# Tuning an antibody Fv against a fungal PB1 domain protein

The target was a PB1 domain-containing protein from Physalacriaceae, possibly just one domain of it: MSTDTDTTATSTSTTDAPKPKYIIAFKGVKRVFLQWPDVADYDALFITLNQHFPEIKPEYKDSYAIQTNDLDICGGIYVDIPRELWGNMGAQISRIRIMDKRESFFVVVLLGLKFYQILMNIEY

The starting antibody Fv: VH: EVHLLESGGNLVQPGGSLRLSCAASGFTFSIYIMSWVRQAPGKGLEWVSGVARNGDSKDYADAVKGRFTITRDNSKNTLYLQMNSLRAEDTAIYYCAKEVGPDDDLYWDSWGQGTLVTVSS VL: DIQMTQSPSSLSASVGDRVTITCQASQDINKFLAWYQQKPGKAPELRIYDADKLQTGVPSRFSGSGSGTDFTFTISSLQPEDIATYYCQQAILLPLTFGPGTKVDIK

Co-folded model of the target and the binder:
Amino acid sequence: MSTDTDTTATSTSTTDAPKPKYIIAFKGVKRVFLQWPDVADYDALFITLNQHFPEIKPEYKDSYAIQTNDLDICGGIYVDIPRELWGNMGAQISRIRIMDKRESFFVVVLLGLKFYQILMNIEY
Amino acid sequence: EVHLLESGGNLVQPGGSLRLSCAASGFTFSIYIMSWVRQAPGKGLEWVSGVARNGDSKDYADAVKGRFTITRDNSKNTLYLQMNSLRAEDTAIYYCAKEVGPDDDLYWDSWGQGTLVTVSS
Amino acid sequence: DIQMTQSPSSLSASVGDRVTITCQASQDINKFLAWYQQKPGKAPELRIYDADKLQTGVPSRFSGSGSGTDFTFTISSLQPEDIATYYCQQAILLPLTFGPGTKVDIK
């Protein structure tokens, strides 16, 4: 008996294979898995996002914010991930929201302006 | 206070059509993802469809794709579900639901009381 | 599609008892799970989100735990107003899916 069970256990156990790190990316209602190695570069992220969200054009990546609520410092609130920090922060999170800055501006304005106006009135 | 009120549920024969409405108040309707969830009599909950705030992102459960259309009119604070080619298995209470936060994770913190759709010959 | 299962399908317990309900996903859903309470004749109400976080206004006797595929919902001391059916829901991918529900009654 020269064969052992290692090849059988290894070949049959997909749960034992190294799991690639995944990030759930979402915009609107659509959610997709992205494999971290494929998207660790910010430009590669937008090429991959375009494959799943055709409206996100890589040449207009500056029109979008990549956000997360998945760090302790977020306090459960979605905050921007700066482009220069993506490679480090993306390795530590499991969920990102893709936000069109034009649409995000309207949402923030509607909710934040009312709150801000109340605060400004109090200061008077 | 958030308030969601569904209407349009009725008795209809197989192959028929209905349009459900959900009137929303007490929150800024135009910035939230909205959803329809149904519950057949004596059964569990089944997600039907959802639509993003400007209507540009929407999806459907496989059982209703091609037959149901979700729409919203933000000027009227109203969500709609057009249901065509109705089948007996579409018999359910249909709930309108609001996401917890704008453009956020798909958890539903406010629900209407539902409207009953019965598909029977 | 991600299948959600729940156990038990029903239970009866006395006021003050600790009640535990489990939910299992057919694949890894991380922490993206909610628990809803549905009282007879009423719409569902969100109780727990992100597996272990209490929705605002929910009594502290409710709690959730788990990640990956196995999740637990606990009522530490059952009260008469907790008579309901409880549903888990995964929120990682579309279509969103619910468990079949667990009916909780008082003995």
């Amino acid at each position: 008996m020269s064969t052992d069970t290692d090849t059988t256990a290894t070949s049959t156990s997909t749960t034992d294979a190294p799991k690639p790190k995944y990030i759930i990316a979402f915009k609107g209602v659509k959610r997709v898995f992205l494999q971290w190695p494929d998207v660790a570069d910010y430009d590669a992220l937008f090429i991959t996002l375009n494959q799943h969200f055709p409206e996100i054009k890589p040449e207009y990546k500056d029109s979008y914010a990549i956000q997360t609520n998945d760090l302790d410092i977020c306090g459960g609130i979605y905050v921007d991930i700066p482009r220069e920090l993506w490679g480090n922060m993306g390795a530590q999170i499991s969920r990102i929201r893709i936000m069109d800055k034009r649409e995000s501006f309207f949402v923030v304005v509607l909710l934040g302006l009312k709150f801000y106006q109340i605060l400004m009135n109090i200061e008077y | 206070e958030v308030h969601l009120l569904e209407s349009g549920g009725n008795l209809v024969q197989p192959g028929g059509s209905l349009r459900l409405s959900c009137a929303a108040s007490g929150f800024t309707f135009s910035i939230y993802i909205m959803s329809w969830v149904r519950q057949a009599p004596g059964k569990g909950l089944e997600w039907v469809s959802g639509v993003a705030r400007n209507g540009d992102s929407k999806d459907y459960a496989d059982a209703v794709k091609g037959r149901f259309t979700i729409t919203r009119d933000n000027s009227k604070n109203t969500l709609y579900l057009q249901m065509n080619s109705l089948r007996a298995e579409d018999t359910a209470i249909y709930y309108c639901a609001k996401e917890v936060g704008p453009d956020d994770d798909l958890y539903w913190d406010s629900w209407g009381q539902g409207t009953l759709v019965t598909v029977s010959s | 599609d991600i299948q959600m299962t729940q156990s038990p399908s029903s239970l009866s317990a006395s006021v003050g008892d600790r009640v535990t309900i489990t939910c299992q996903a057919s694949q890894d859903i991380n922490k993206f799970l909610a628990w809803y309470q549905q009282k007879p004749g009423k719409a569902p109400e969100l109780r727990i989100y992100d597996a272990d976080k209490l929705q605002t206004g929910v009594p502290s006797r409710f709690s959730g735990s788990g990640s990956g595929t196995d999740f637990t919902f606990t009522i530490s001391s059952l009260q008469p107003e907790d008579i309901a059916t409880y549903y888990c829901q995964q929120a990682i991918l579309l279509p969103l899916t619910f468990g079949p529900g667990t009916k909780v009654d008082i003995k």

Numbering runs sequentially along each chain, not by an antibody scheme. Binder residues carry a VH or VL label, and unlabeled residues belong to the target. Every structure and outcome here reflects a computer model's view of the interface, not a lab measurement.

## The site

The site combined strands, loops and a helical stretch. CDR-H3, from VH Pro102 to VH Leu106, lay among the strand residues Arg31, Arg95 and Arg97 and the loop residue Tyr78, bringing aspartates to a basic surface. VH Ile31 rested on the helical Val107, Leu110 and Leu111, while VH Ile33 covered the Gly28–Val29 loop. VL Ile92 and VL Leu93 met a strand patch around Phe33.

Each variant was built on the baseline, the best design up to that point, and compared with it.

## CDR-H2 and CDR-L3

The predicted outcome for VH A52G, VH R53Y and VL L93I was a large loss. VH Arg53 had formed a salt bridge with Glu103 and leaned on Val107, whereas the neutral tyrosine only grazed Arg97 and Glu103. VL Ile93 kept the leucine's contacts with Arg31 and Phe33. CDR-H3 also rearranged: VH Asp104 left Tyr78 for Phe26 and Gly28, and VH Asp105 lost its salt bridge to Arg95. The broken charge pairs were plausible culprits.

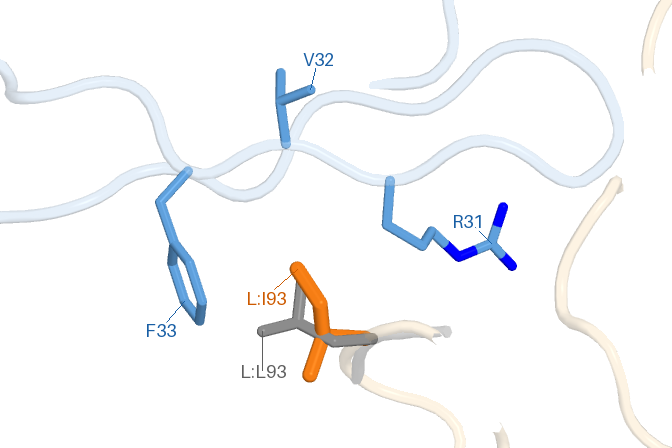
VL L93I beside target Arg31, Val32 and Phe33, with the old side chain in gray, the new one in orange and target residues in blue. Throughout, dashed lines are the polar contacts of just the one model drawn; the discussion ignores those that don't recur across predictions.

With VH S57K, VH P102R and VL L93T, the interface was predicted to bind far worse. The complex could not be placed reliably, leaving only the old contacts as evidence. VH Ser57 had hydrogen-bonded to the Val29 backbone, VH Pro102 had used its own backbone to bond with Arg97, and VL Leu93 had lain against Arg31 and Phe33. Adding positive charge near an arginine-rich surface may have hurt.

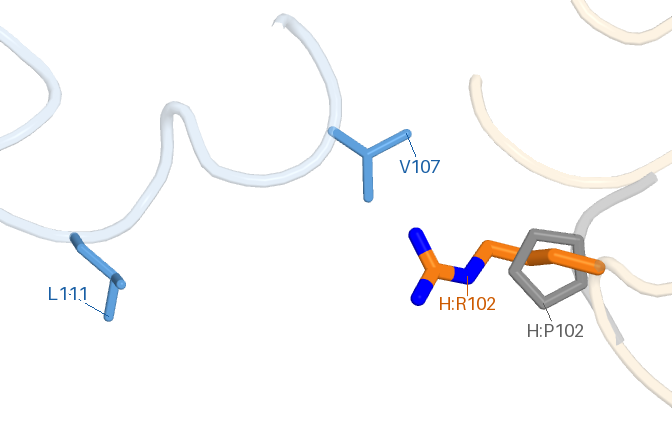
VH P102R with target Val107 and Leu111.

## CDR-H3 and its neighbors

VH V51I, VH D56S and VH L106I made predicted binding much weaker, again without a dependable pose. VH Val51 had only brushed Val29, and removing VH Asp56 from beside the like-charged Glu103 looked harmless. VH Leu106 had rested against Arg31, where isoleucine's earlier branch point might fit poorly, but the contacts did not settle the cause.

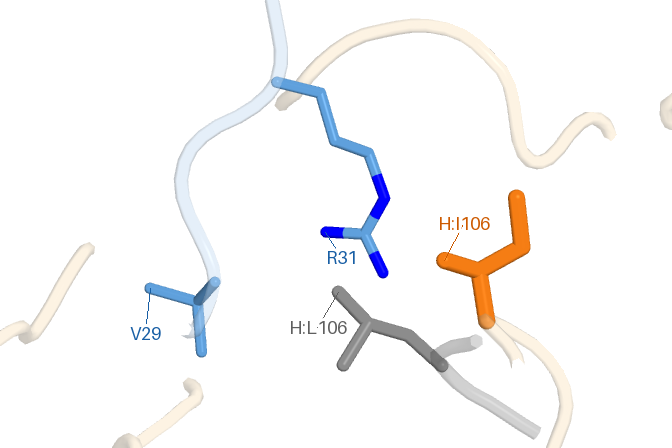
VH L106I with target Val29 and Arg31.

Under VH D56P, VH L106F and VL D28A, modeled affinity fell steeply, and no trustworthy arrangement emerged. VL Asp28 had no consistent partner to lose. Proline could have strained CDR-H2 near Glu103, or a rigid ring could have crowded Arg31 where VH Leu106 had fitted.

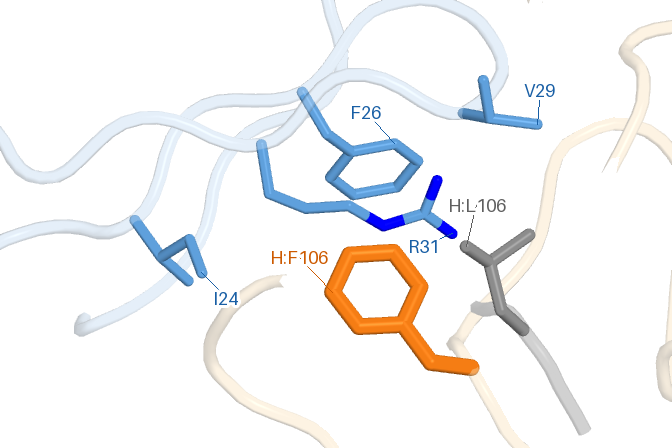
VH L106F among target Ile24, Phe26, Val29 and Arg31.

Taking on VH S57E, VH D103L and VL D28N was expected to cost the binder heavily. Its position on the target became uncertain. VH Asp103 had touched Met99 and bonded to Arg97 through its backbone. Leucine could in principle keep that bond, but it removed a negative charge near the arginine. The small hydroxyl that VH Ser57 had offered Val29 was gone too.

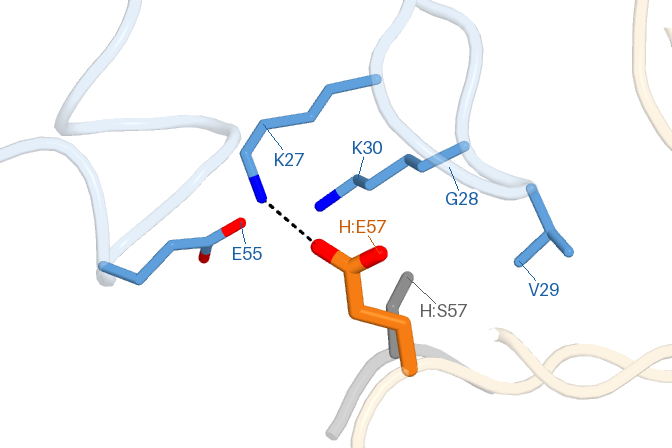
VH S57E near target Lys27, Gly28, Val29 and Lys30.

The combination of VH D103S, VH D105T and VL F32Y was strongly affinity-reducing in the model, with no reliable complex. VH Asp105 had hydrogen-bonded to Tyr78 and paired with Arg95, which VL Phe32 also touched. Serine and threonine are polar but uncharged, so CDR-H3 probably lost much of its attraction to the target's arginines.

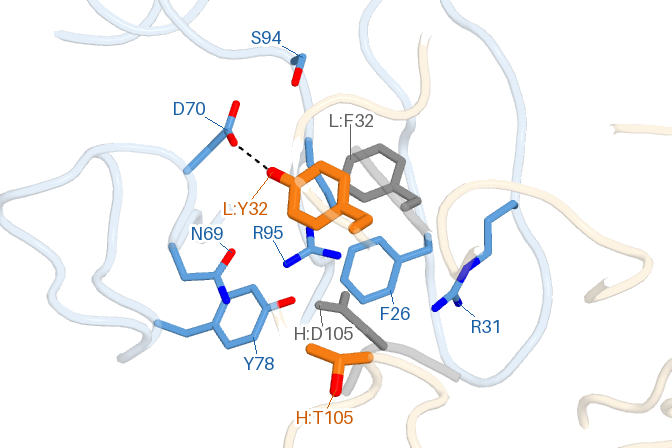
VH D105T and VL F32Y around target Asn69, Tyr78 and Arg95.

For VH D59T, VH D104F and VL L94I, the computed result was another large loss, and the binding mode was unresolved. VH Asp59 had skimmed Val29, and VL Leu94 had packed against it. VH Asp104 had sat against Tyr78 with its backbone bonded to Arg31, so a bulky, uncharged ring there may have disrupted the loop's fit.

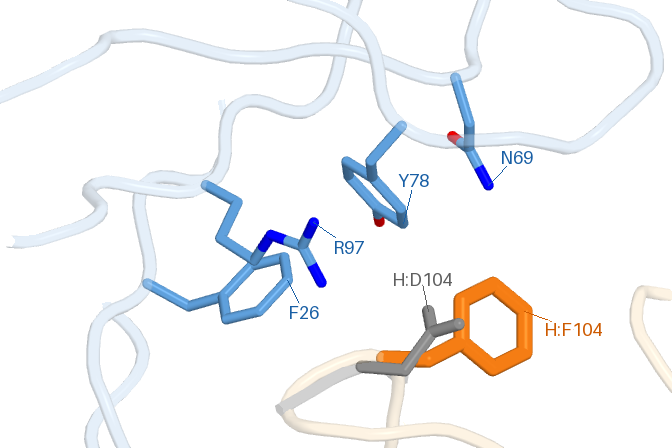
VH D104F, overlaid on the earlier design's pose, with target Phe26, Asn69, Tyr78 and Arg97.

## Around Arg95

The variant carrying VH T28N, VH G50R and VL F32H was predicted to bind far worse and yielded no credible pose. VH Thr28 and VH Gly50 had made only glancing contact with Leu110 and Val29, respectively. Arginine was perhaps too long and charged to sit beside that valine, while histidine offered Arg95 a smaller, more polar surface than VL Phe32 had.

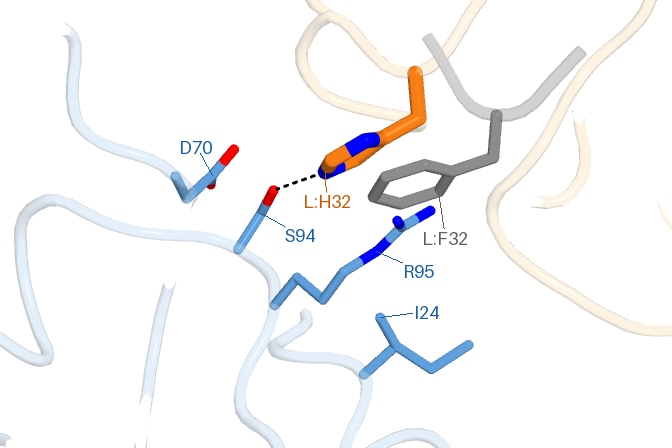
VL F32H with target Ile24, Asp70, Ser94 and Arg95.

VH D105Q, VL Q27Y and VL D50Q weakened predicted binding. VH Gln105 kept the hydrogen bond to Tyr78 but could not form the salt bridge to Arg95, and VL Gln50 lost the aspartate's slight contact with that arginine. VL Tyr27 gained packing on Phe33, but VL Ile92 lost it. VH Pro102 released Arg97, and VH Asp104 again traded Tyr78 for Phe26 and Gly28. The new aromatic contact apparently could not offset these losses.

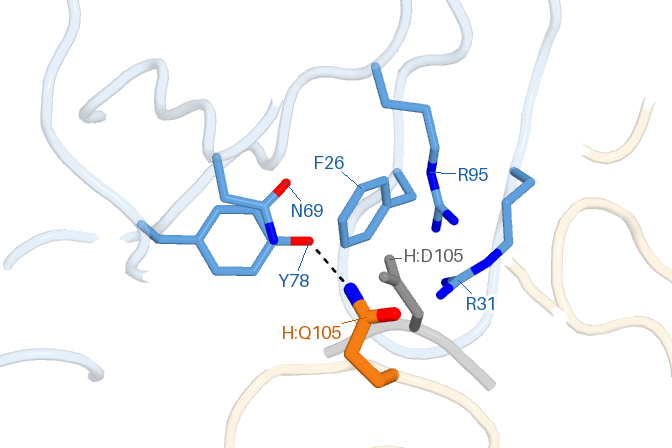
VH D105Q with target Asn69, Tyr78 and Arg95.

## CDR-H2 and the Val29 loop

Under VH G50P, VH R53I and VL L93I, computed affinity moved downward. VH Pro50 packed against Val29, which glycine had hardly reached. However, VH Ile53 made no lasting contact, giving up Glu103 and Val107, and VL Ile93 held Phe33 but not Arg31. VH Asp103 lost its backbone bond to Arg97, and VH Asp104 shifted off Tyr78. Those losses seemed to outweigh the added packing.

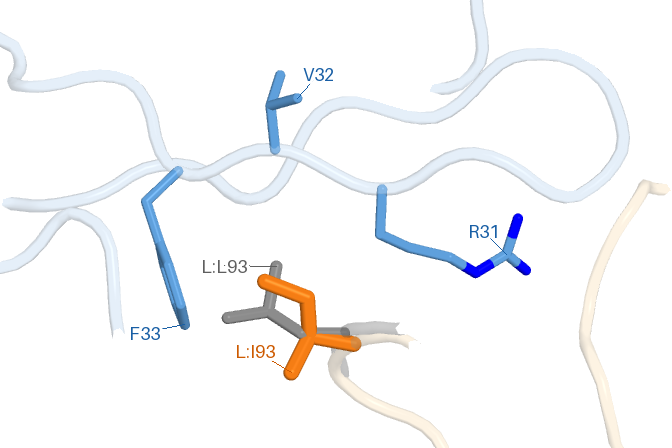
VL L93I with target Arg31, Val32 and Phe33.

Adopting VH R53G, VH D104A and VH L106Y brought a severe predicted loss of binding. No convincing pose remained to inspect. Glycine could not bridge to Glu103, alanine trimmed the side chain that had met Tyr78, and tyrosine added bulk beside Arg31. Any of these could have contributed.

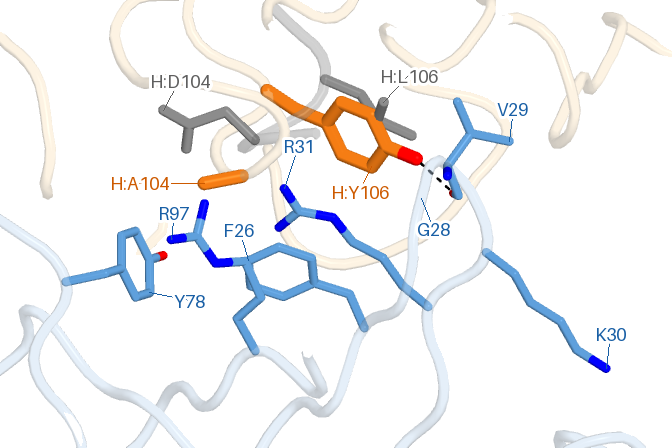
VH D104A and VH L106Y near target Arg31, Tyr78 and Arg97.

Together, VH R53K, VH S57L and VL D28E sharply reduced modeled affinity and left the docking uncertain. Lysine preserved the charge facing Glu103, though not arginine's reach or flat, hydrogen-bonding tip. Since VH Leu57 also removed the hydroxyl that had bonded to Val29, lysine alone could not be blamed.

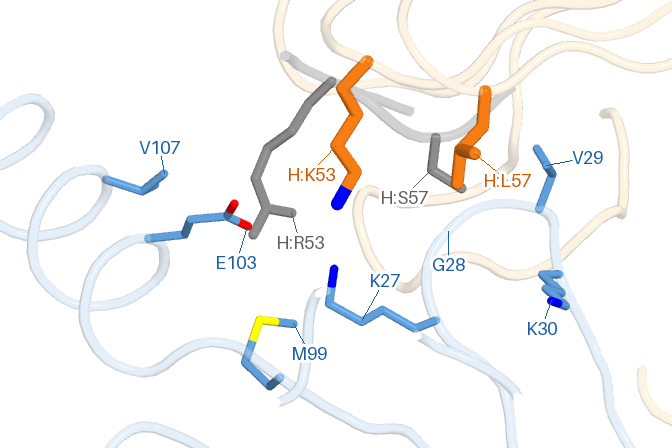
VH S57L and VH R53K with target Val29, Glu103 and Val107.

The predicted outcome for VH G50I, VH S57M and VL F32Y was a large loss. Both VH mutations added hydrophobic bulk near Val29, one at the expense of serine's hydrogen bond, and VL Tyr32 added a hydroxyl to the ring that had met Arg95. Without a reliable structure, the contacts could not show which mattered.

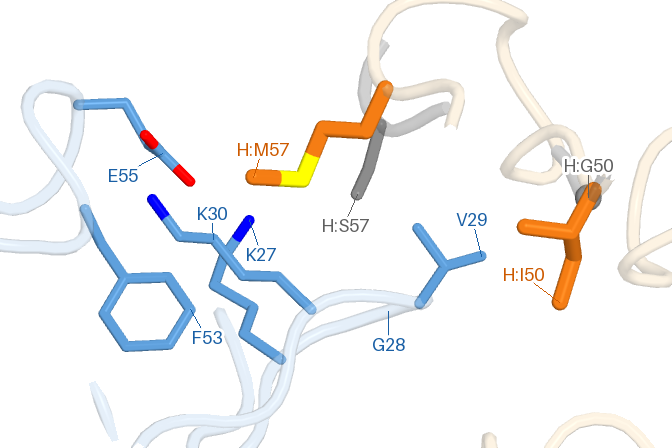
VH S57M and VH G50I near target Gly28, Val29 and Lys30.

With VH G50A, VL F32M and VL L93F, the interface was predicted to bind better, and this variant became the baseline. The mutated positions kept their partners: VH Ala50 grazed Val29, VL Met32 lay against Arg95, and VL Phe93 covered Arg31 and Phe33. Elsewhere, VH Asp105 gained packing on Tyr78, and VH Asp56 no longer sat close to Glu103. Flexible methionine may have suited the space around Arg95, though no single mutation could be credited.

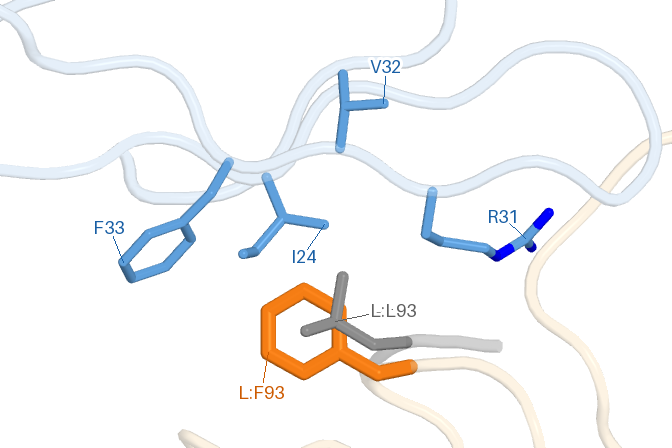
VL L93F with target Ile24, Arg31 and Phe33.

VH A50I, VH V51L and VL F93L made predicted binding stronger still, and all were carried forward. VH Ile50 now packed against Val29, a natural hydrophobic pairing, while VH Leu51 remained peripheral. Restoring VL Leu93 kept the Arg31 and Phe33 contacts, so the ring had not been essential. VH Ser57 lost its bond to Val29, which was evidently dispensable here. VH Ile50 had also appeared in an earlier losing variant, suggesting that its value depended on the accompanying residues.

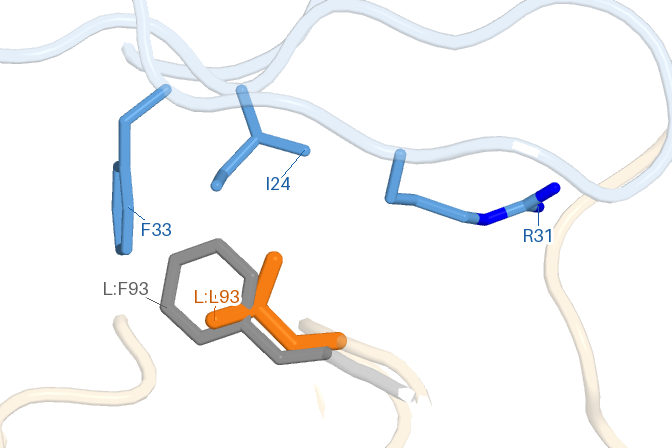
VL F93L with target Ile24, Arg31 and Phe33.

## The light-chain side

Under VH I50W, VH R53S and VL N30F, expected affinity dropped far below the new baseline, and the model found no dependable pose. Tryptophan may have overfilled the space beside Val29, and serine gave up the Glu103 salt bridge. VL Asn30 had lightly touched Asp70, Ser94 and Arg95, a polar rim that might not welcome phenylalanine.

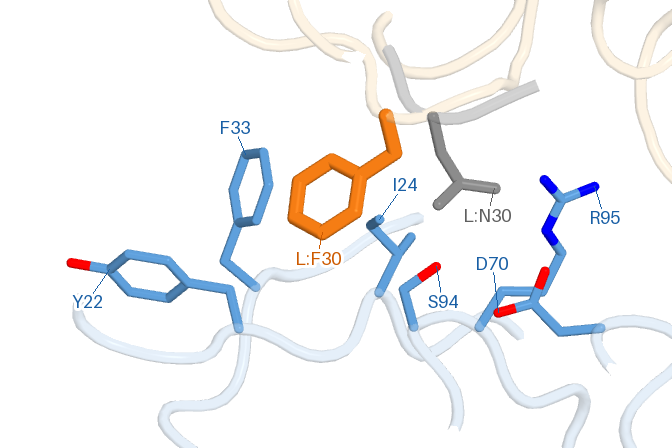
VL N30F near target Asp70, Ser94 and Arg95.

Taking on VH L51I, VH Y107F and VL I92V led to a predicted loss of binding. Local contacts hardly explained it: VH Ile51 still brushed Val29, VH position 107 still had no steady partner, and VL Val92 still met Ile24 and Phe33. The change appeared in CDR-H3, where VH Asp103 gained a salt bridge to Arg97, but VH Asp104 and VH Asp105 both stopped packing on Tyr78. These conservative mutations may have reshaped the loop indirectly.

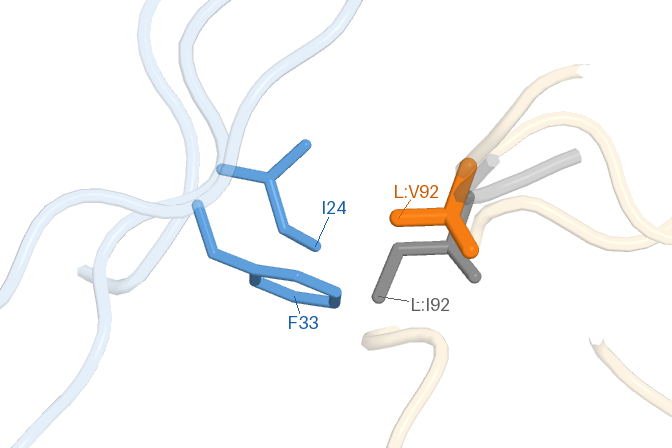
VL I92V with target Ile24 and Phe33.

## The whole interface

The best design overall came from the VH A50I, VH V51L and VL F93L variant. It differed from the start by VH G50I, VH V51L and VL F32M, and had better predicted binding and a confidently modeled interface.

Its sequence: VH: EVHLLESGGNLVQPGGSLRLSCAASGFTFSIYIMSWVRQAPGKGLEWVSILARNGDSKDYADAVKGRFTITRDNSKNTLYLQMNSLRAEDTAIYYCAKEVGPDDDLYWDSWGQGTLVTVSS VL: DIQMTQSPSSLSASVGDRVTITCQASQDINKMLAWYQQKPGKAPELRIYDADKLQTGVPSRFSGSGSGTDFTFTISSLQPEDIATYYCQQAILLPLTFGPGTKVDIK

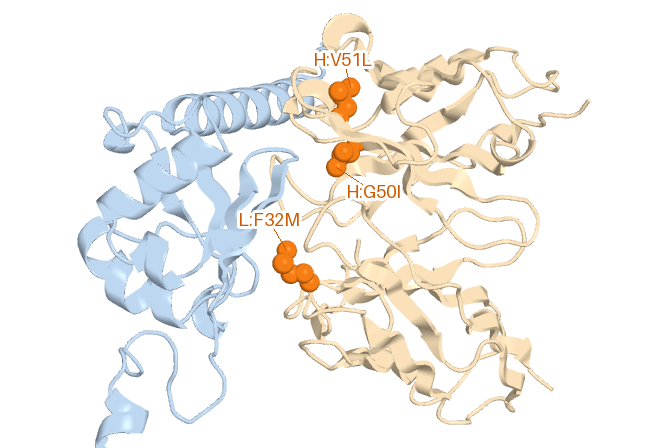
The final complex, with the target in pale blue, the binder in pale orange and side chains that differ from the start as orange spheres.

## What this target wants

The predictions favored an acidic CDR-H3 against the target's arginines. VH Asp105 paired with Arg95, as did VL Asp50, and hydrogen-bonded to Asn69 and Tyr78. VH Pro102, VH Asp103 and VH Asp104 supplied backbone bonds to Arg97 and Arg31. Near the helix, the favored residue was VH Arg53, opposite Glu103.

Around these, the predictions favored medium-sized nonpolar side chains: VH Ile31 on Val107, Leu110 and Leu111, VH Ile33 and VH Ile50 on Val29, and VL Ile92 on Ile24 and Phe33. VH Leu106 lay along Arg31, and VL Met32 along Arg95. VL position 93 accepted leucine or phenylalanine.

They disfavored variants that neutralized the CDR-H3 aspartates, replaced VH Arg53 or VH Leu106, enlarged VH Ser57, or put arginine or tryptophan at VH position 50. Whenever VH Asp104 slid from Tyr78 toward Phe26 and Gly28, predicted binding fell. Because mutations always came in threes, these preferences describe patterns across combinations, not isolated effects.